# Designing a nanobody against a Spirulina DUF2605 protein

The target is a DUF2605 domain-containing protein from an unclassified Spirulina, and the sequence here may be just one domain of it. The binding site is helical, mixing charged and polar side chains with hydrophobic ones. Every structure and outcome below is a computational prediction, not a measurement.

Target sequence: MRSPEPSELVPALLEPLLDDFLYWFGQSIDRLETAPLAFMDAAEQQQLLQSIQTAVQEVRSAKALLQATGVGVAPETLATWHHWVMQGWHVAQQQRSAESASGDDNIQQQ

Starting nanobody: QVQLVESGGGLVQVGGSLRLSCVVSGSTFDVLLIGWYRQAPGKRREMVADIRFRDRIRYAGSVKGRFTISRDNAKKTSYLQMNNVKPEDTGVYYCRLLDAVTYWGQGTQVTVSS

This is the structural model for those sequences.
């Protein structure tokens, strides 16, 4: 039985997870591209941006392979993508903390 | 090669309406964000509206309730319906597409006149 049927558990669970990665990676890329973040070194910000952009391409390839063949994703690969999601969330948290501590409205003009 | 082509700009009277289109080629249109930005003379480019992954829509406060963003996946086109336009809506309107990196169109001029 080919995997895209609604009753096939692995593809039915994995594809929404891949879409969740893409959702949060998009949020992070938008944040990191908009302006230099005062709490990050510029080179560090650029490196994080490039890492997440690479992860987007990897997730898209994995999604295409899943849809075409039903082949899943290795747990260590999912863990790597989860790490990048967490890094993006950490940046968002740092941005909120910097806004609260300084009352700086320059962050709102992005 | 990814290309974004905006159209539908022009002269519109205060209180009038205008519909902008952005046609995308060289892409699957399965993107993280498709949106509209604008730039008035002497000002920074600012976000107007976007459609994010999972069809979450965001509007700038200055256009909420007046502008509507939409997309047609079959035509690989994004639309910006501008209603009840104001003089401050004058500027060059740019289409943005975020895949893994951002692509910009060349822009279409919107001029609001009394």
């Amino acid at each position: 039985m080919r995997s895209p049927e609604p009753s096939e558990l692995v593809p039915a669970l994995l594809e929404p997870l891949l879409d969740d990665f893409l959702y949060w990676f998009g949020q992070s890329i938008d944040r990191l591209e908009t302006a230099p973040l005062a709490f990050m070194d510029a080179a560090e910000q650029q490196q994080l941006l490039q890492s997440i952009q690479t992860a987007v391409q990897e997730v898209r390839s994995a999604k295409a392979l899943l849809q075409a063949t039903g082949v899943g994703v290795a747990p260590e690969t999912l863990a790597t993508w989860h790490h990048w999601v967490m890094q993006g969330w950490h940046v968002a948290q740092q941005q909120r903390s910097a806004e609260s501590a300084s009352g700086d409205d320059n962050i709102q003009q992005q | 090669q990814v290309q974004l082509v905006e159209s539908g700009g022009g002269l519109v009277q205060v209180g009038g309406s205008l519909r902008l289109s952005c046609v995308v080629s060289g892409s699957t249109f399965d993107v993280l964000l498709i949106g509209w930005y604008r730039q008035a003379p002497g000002k920074r480019r600012e976000m107007v509206a976007d459609i994010r992954f999972r069809d979450r829509i965001r509007y700038a406060g200055s256009v909420k309730g007046r502008f509507t963003i939409s997309r047609d996946n079959a035509k690989k086109t994004s639309y910006l319906q501008m209603n009840n336009v104001k003089p401050e809506d004058t500027g060059v309107y740019y289409c943005r597409l975020l895949d893994a990196v951002t692509y910009w169109g060349q822009g279409t001029q919107v001029t609001v006149s009394s």

Numbering runs sequentially along each chain, without an antibody scheme. All changes are in the nanobody. Each variant is built on and compared with the baseline, the best design so far, and its changes carry forward only if it becomes the new baseline.

## 1. R52L/L98F/T102S

This triple change is predicted to be very harmful. In the baseline, the nanobody's Arg52 in CDR2 hydrogen-bonds to target Gln27, while in CDR3, Leu98 rests against target Ile29 and Thr102 hydrogen-bonds to target Glu33. The variant has no reliable binding mode. Leucine cannot make arginine's hydrogen bond and phenylalanine needs extra room, but the three effects cannot be separated.

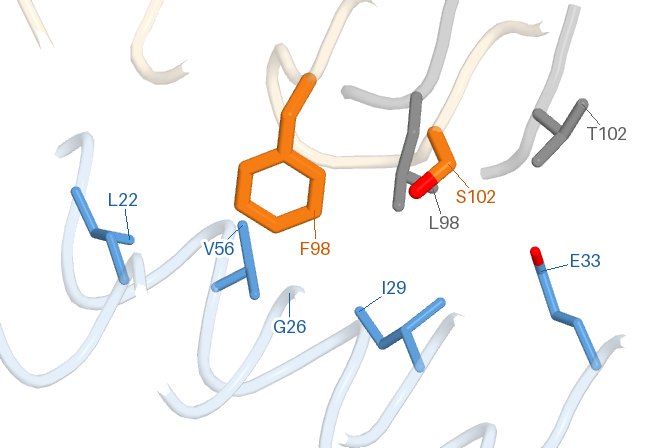
L98F and T102S near target Leu22, Gly26, Ile29, Glu33 and Val56, with old side chains in gray, new ones in orange and target residues in blue. Each close-up shows one of several predicted models, with close polar atoms joined by dashes; only those that persist from model to model count as bonds in the text.

## 2. D99V

With D99V, predicted affinity decreases sharply. Asp99 in CDR3 forms a salt bridge with target Arg60, and with valine there the complex can no longer be modelled with confidence. The likely cost is leaving that positive charge beside a nonpolar side chain.

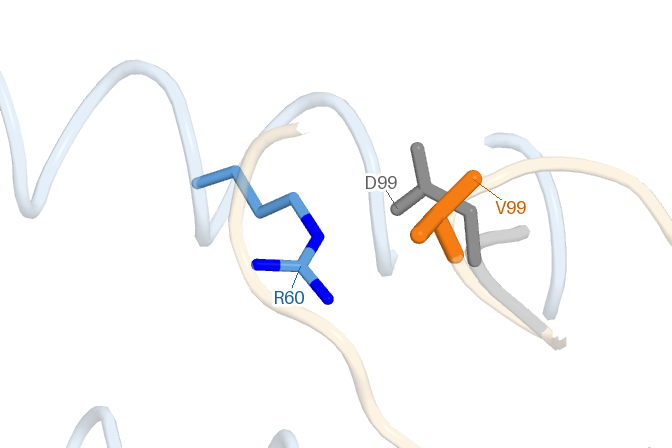
D99V laid onto the baseline pose, beside target Arg60.

## 3. L32H

The L32H variant is expected to be a much weaker binder. Leu32 in CDR1 nestles against target Leu22, Gly26 and Val56, a nonpolar patch where glycine leaves room for a visiting side chain. Histidine yields no dependable pose, perhaps because its flat, polar ring fits this patch poorly.

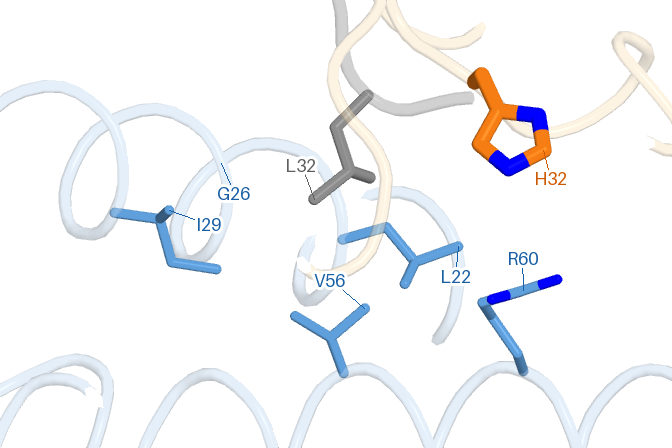
L32H among target Leu22, Gly26, Ile29, Val56 and Arg60.

## 4. R56W/R96K

The predicted effect of R56W/R96K is strongly negative. Arg56 in CDR2 lies against target Tyr23, and Arg96 in CDR3 makes salt bridges with target Asp30 and Glu33. The variant's placement is uncertain. Lysine keeps the charge but lacks arginine's broad, forked tip, while tryptophan adds rigid bulk. Either could be responsible.

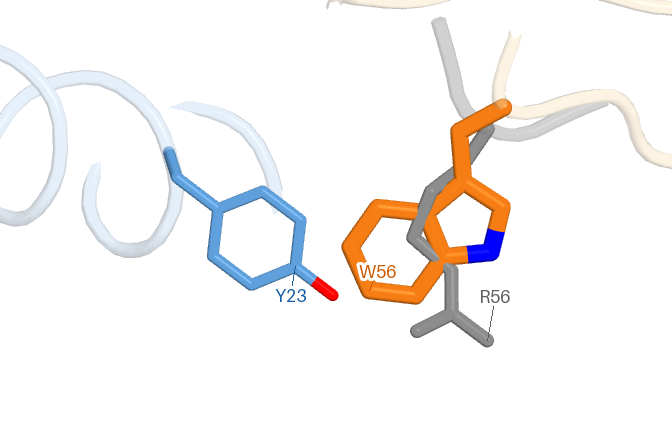
R56W laid onto the baseline pose, beside target Tyr23.

## 5. R54P

With R54P, the nanobody is predicted to bind more tightly. Arg54 in CDR2 formed a salt bridge with target Asp20, whereas proline makes no lasting contact. The bridge from the nanobody's Arg58 to target Asp30 also disappears. These losses don't explain a gain, though proline may hold the loop in a useful shape. This variant becomes the baseline.

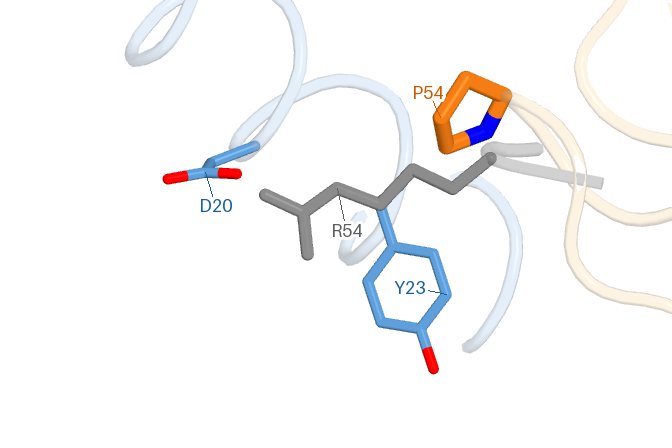
R54P near target Asp20 and Tyr23.

## 6. V31D/F53E/A100T

Together, these changes are predicted to weaken binding greatly. In the baseline, Val31 in CDR1 only grazes target Arg60, Phe53 in CDR2 lies against target Asp19 and Leu22, and the backbone of Ala100 in CDR3 hydrogen-bonds to target Gln53. No trustworthy pose emerges for the variant. Swapping a ring for a negative charge beside Asp19 is a plausible cause, but the other changes may contribute.

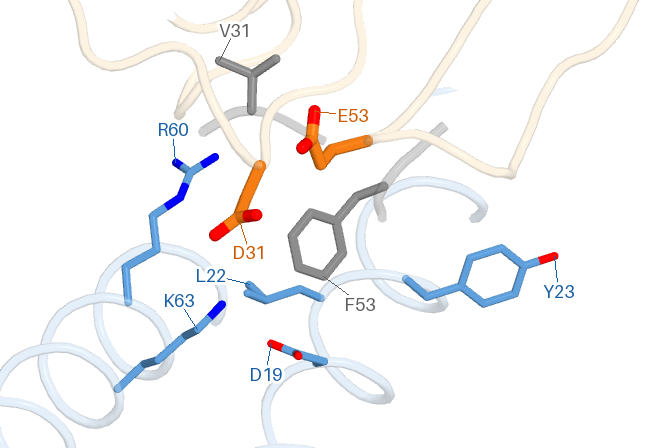
F53E and V31D laid onto the baseline pose, near target Asp19, Leu22, Tyr23, Arg60 and Lys63.

## 7. V31I/D99V

Predicted affinity decreases steeply with V31I/D99V. Val31 sits at the fringe of target Arg60, while Asp99 holds that residue through both a salt bridge and a backbone hydrogen bond. The variant has no well-defined docking position. D99V alone did similar damage in variant 2, so little can be concluded about isoleucine.

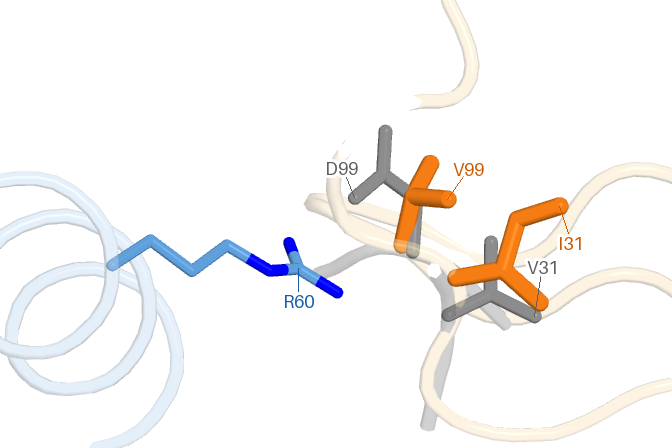
D99V and V31I laid onto the baseline pose, beside target Arg60.

## 8. V31P

V31P is predicted to be highly harmful. Valine's faint contact with target Arg60 seems too small to explain why the modelled complex becomes unreliable. Proline restricts the backbone and may distort CDR1, where the neighbors are busy: the nanobody's Asp30 makes a backbone hydrogen bond to Arg60, and Leu32 covers the nonpolar patch.

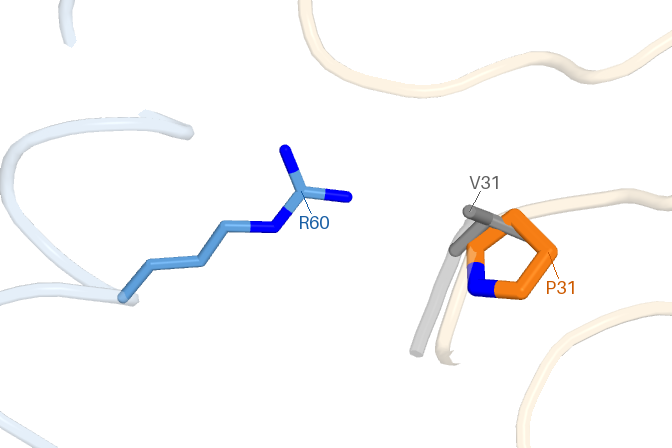
V31P laid onto the baseline pose, beside target Arg60.

## 9. L32I

The nanobody carrying L32I is predicted to bind far more weakly. Isoleucine still meets target Gly26 and Val56 but loses leucine's contact with target Leu22. The two side chains are equally large, but isoleucine branches closer to the backbone. Taken with the histidine result, this suggests that the patch needs leucine's shape as well as its hydrophobicity.

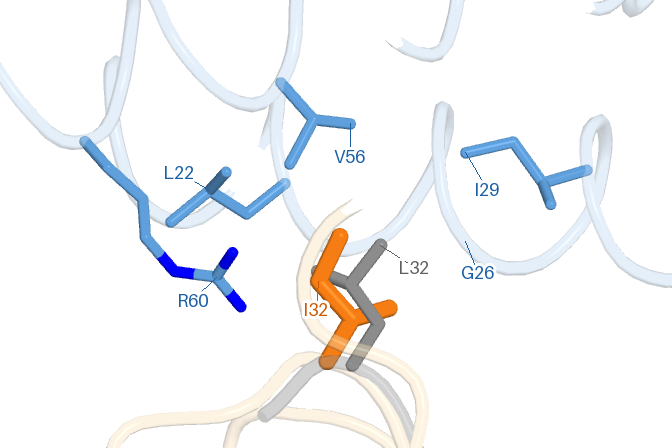
L32I among target Leu22, Gly26, Ile29, Val56 and Arg60.

## 10. R96N

R96N has a large negative predicted effect. Asparagine is short and neutral, so it cannot reproduce arginine's salt bridges to target Asp30 and Glu33, and no convincing complex results. This acidic pair probably needs a positive partner with a long reach.

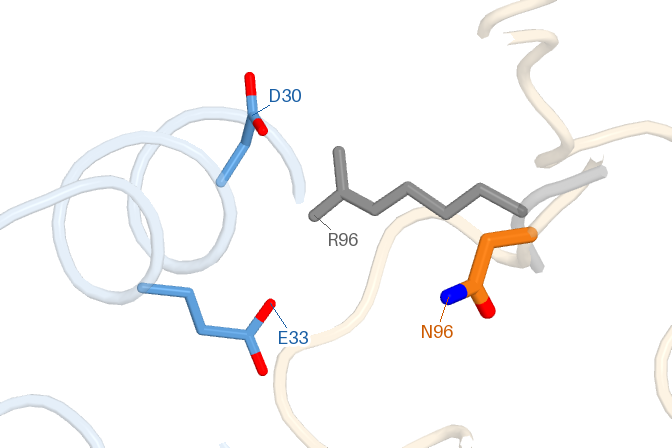
R96N laid onto the baseline pose, facing target Asp30 and Glu33.

## 11. R52Q/T102K

This pair is expected to make a far weaker binder. In the current baseline, Arg52 lies along target Gln27, hydrogen-bonds to it and forms a salt bridge with target Asp30. Thr102 hydrogen-bonds to target Glu33. The variant cannot be placed with any certainty. Glutamine gives up the charge, and lysine may be too long for threonine's spot. As in variant 1, both positions change together, so neither can be singled out.

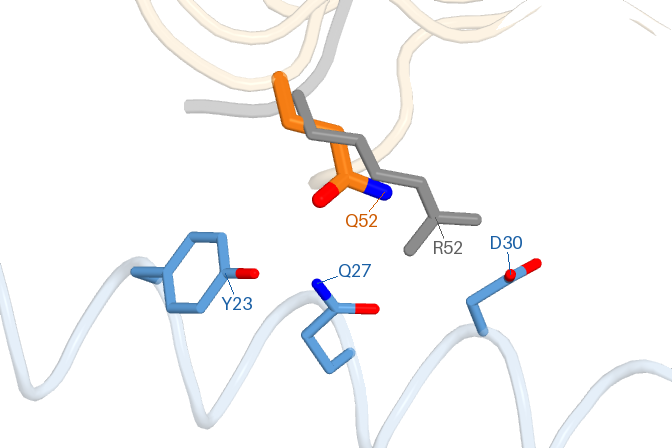
R52Q laid onto the baseline pose, near target Tyr23, Gln27 and Asp30.

## 12. R96T

With R96T, the nanobody is predicted to bind much more weakly. Threonine has neither the length nor the charge to bridge target Asp30 and Glu33, and the binding mode again becomes uncertain. Since asparagine fares similarly, a small polar residue appears to be no substitute for arginine.

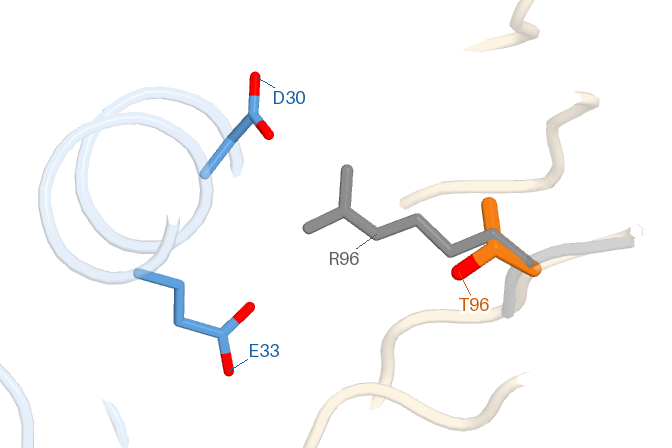
R96T laid onto the baseline pose, facing target Asp30 and Glu33.

## 13. V31A/R56K

Predicted affinity increases with V31A/R56K. Alanine brushes target Arg60 much as valine did, and Lys56 has only a glancing contact with target Tyr23, where arginine lay firmly. Elsewhere, the nanobody's Leu33 and Leu98 gain packing against target Asp30. A smaller residue at 31 might let the loops settle closer, though this variant cannot assign the credit. Both changes join the baseline.

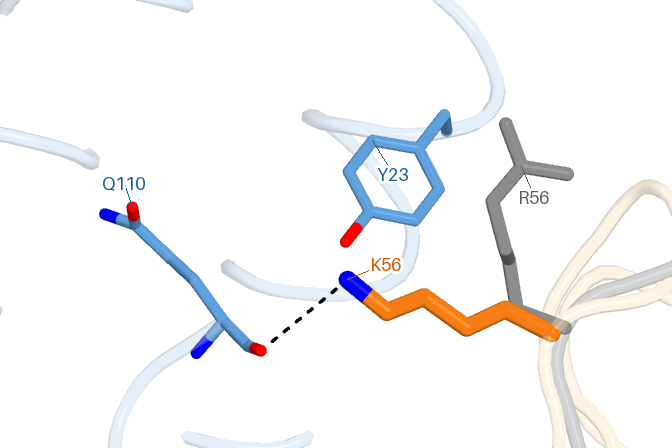
R56K near target Tyr23 and Gln110.

## 14. L33I/V101T

These changes are predicted to be harmless, but bring no gain. Ile33 in CDR1 leans on target Asp30 just as leucine does. In CDR3, Val101 skims target Glu33 and Gln53, while threonine sits more snugly against Gln53. Both swaps preserve size, which may be why they are tolerated. The baseline stays.

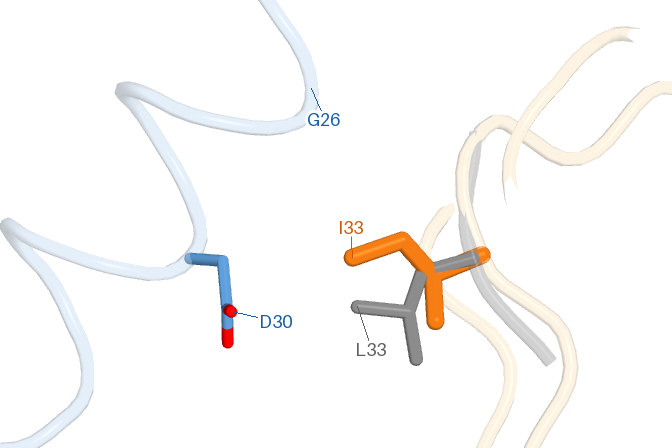
L33I near target Gly26 and Asp30.

## 15. F53Y/K56R/V101T

Predicted affinity is essentially unchanged by F53Y/K56R/V101T. Tyr53 keeps phenylalanine's packing against target Asp19 and Leu22 and adds hydrogen bonds to target Asp19 and Lys63. Arg56 restores firm contact with target Tyr23, and Thr101, like valine, only skims target Glu33 and Gln53. The added contacts bring no net benefit here, and the changes are not kept.

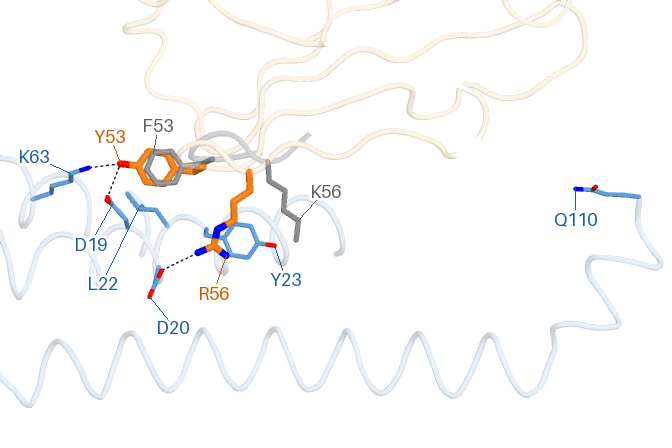
F53Y and K56R near target Asp19, Asp20, Leu22, Tyr23, Lys63 and Gln110.

## 16. K56R

On its own, K56R has a neutral predicted effect. Arginine lies against target Tyr23 more fully than lysine does, yet either seems to serve. Because this undoes half of variant 13 without a clear cost, V31A is the likelier source of that earlier gain. The baseline keeps lysine.

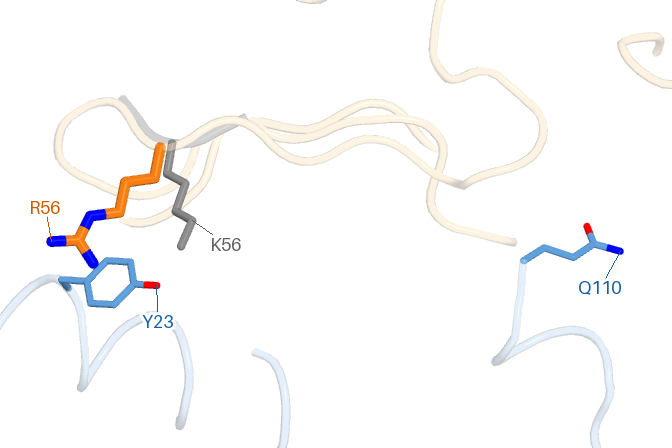
K56R near target Tyr23 and Gln110.

## 17. L33I/F53Y/K56R

This combination is predicted to be helpful. Ile33 maintains the contact with target Asp30. Tyr53 retains the ring's packing and hydrogen-bonds to target Asp19 and Lys63, and Arg56 now both packs against and hydrogen-bonds to target Tyr23. The nanobody's Arg52 also gains contact with Tyr23, while Leu98 loses its contact with target Asp30.

Each change has already appeared in a neutral variant, so the benefit seems to depend on the combination, perhaps through a better fit around Tyr23. All three enter the baseline.

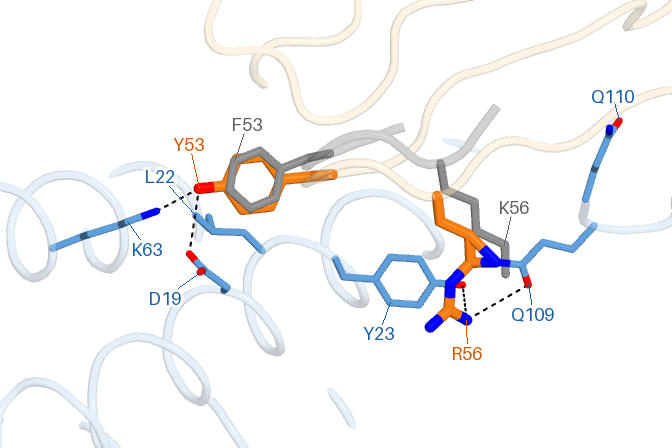
F53Y and K56R near target Asp19, Leu22, Tyr23, Lys63, Gln109 and Gln110.

## 18. Y53D/Y59T

Y53D/Y59T is expected to give a much weaker binder. Asp53 loses tyrosine's packing against target Asp19 and Leu22 and its hydrogen bonds to Asp19 and Lys63, leaving only a faint contact with target Tyr23. Position 59 in CDR2 makes no consistent contact before or after. Arg52 also loses its packing against Tyr23, and Thr102 its backbone hydrogen bond to target Glu33.

An acid at 53 probably suits this surface poorly, echoing variant 6, although Y59T could act indirectly. The baseline stands.

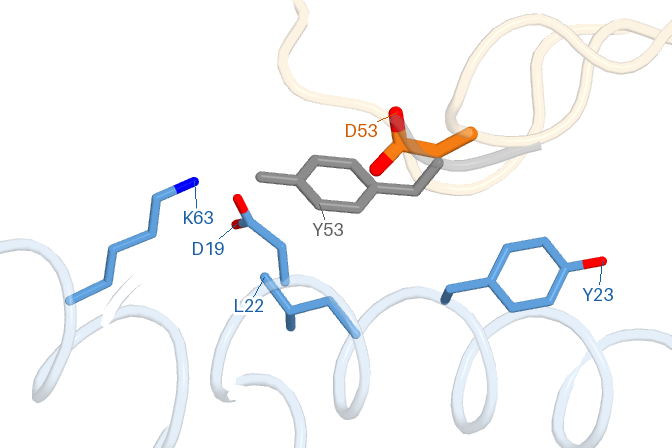
Y53D near target Asp19, Leu22, Tyr23 and Lys63.

## The resulting design

Variant 17 is the best overall. It carries V31A/L33I/F53Y/R54P, with position 56 back to its original arginine. Its modelled interface is confident, and it is predicted to bind far more tightly than the starting nanobody.

Final sequence: QVQLVESGGGLVQVGGSLRLSCVVSGSTFDALIIGWYRQAPGKRREMVADIRYPDRIRYAGSVKGRFTISRDNAKKTSYLQMNNVKPEDTGVYYCRLLDAVTYWGQGTQVTVSS

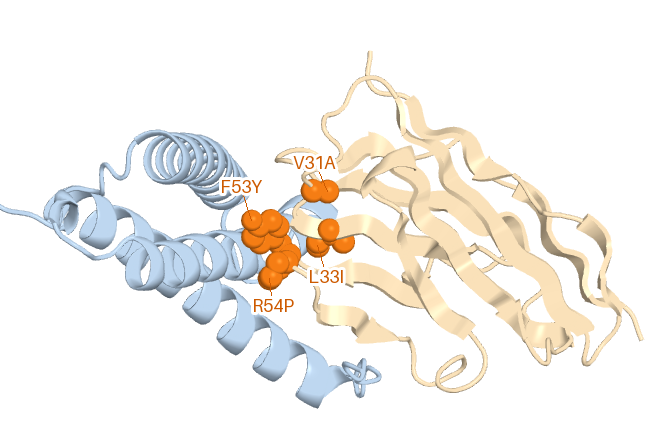
The whole final complex, with the target in pale blue, the nanobody in pale orange and side chains that differ from the start as orange spheres.

## What this target wants

The predictions favor leucine at nanobody position 32, over the target's Leu22, Gly26 and Val56, and arginine at 96, facing the target's Asp30 and Glu33. They also favor aspartate over valine at 99, beside target Arg60, although the final model shows only a backbone hydrogen bond there.

In CDR2, they favor an aromatic ring at 53, with tyrosine able to reach target Asp19 and Lys63, and a long, positive side chain at 56 next to target Tyr23. Arg52, Leu98, Ala100 and Thr102 also support the modelled interface, but were only changed alongside other residues. At the edges, alanine at 31 and proline at 54 are favored, and position 33 accepts leucine or isoleucine.

The changes to avoid, by these predictions, are isoleucine or histidine at 32, short neutral residues at 96, valine at 99, proline at 31 and probably acids at 53.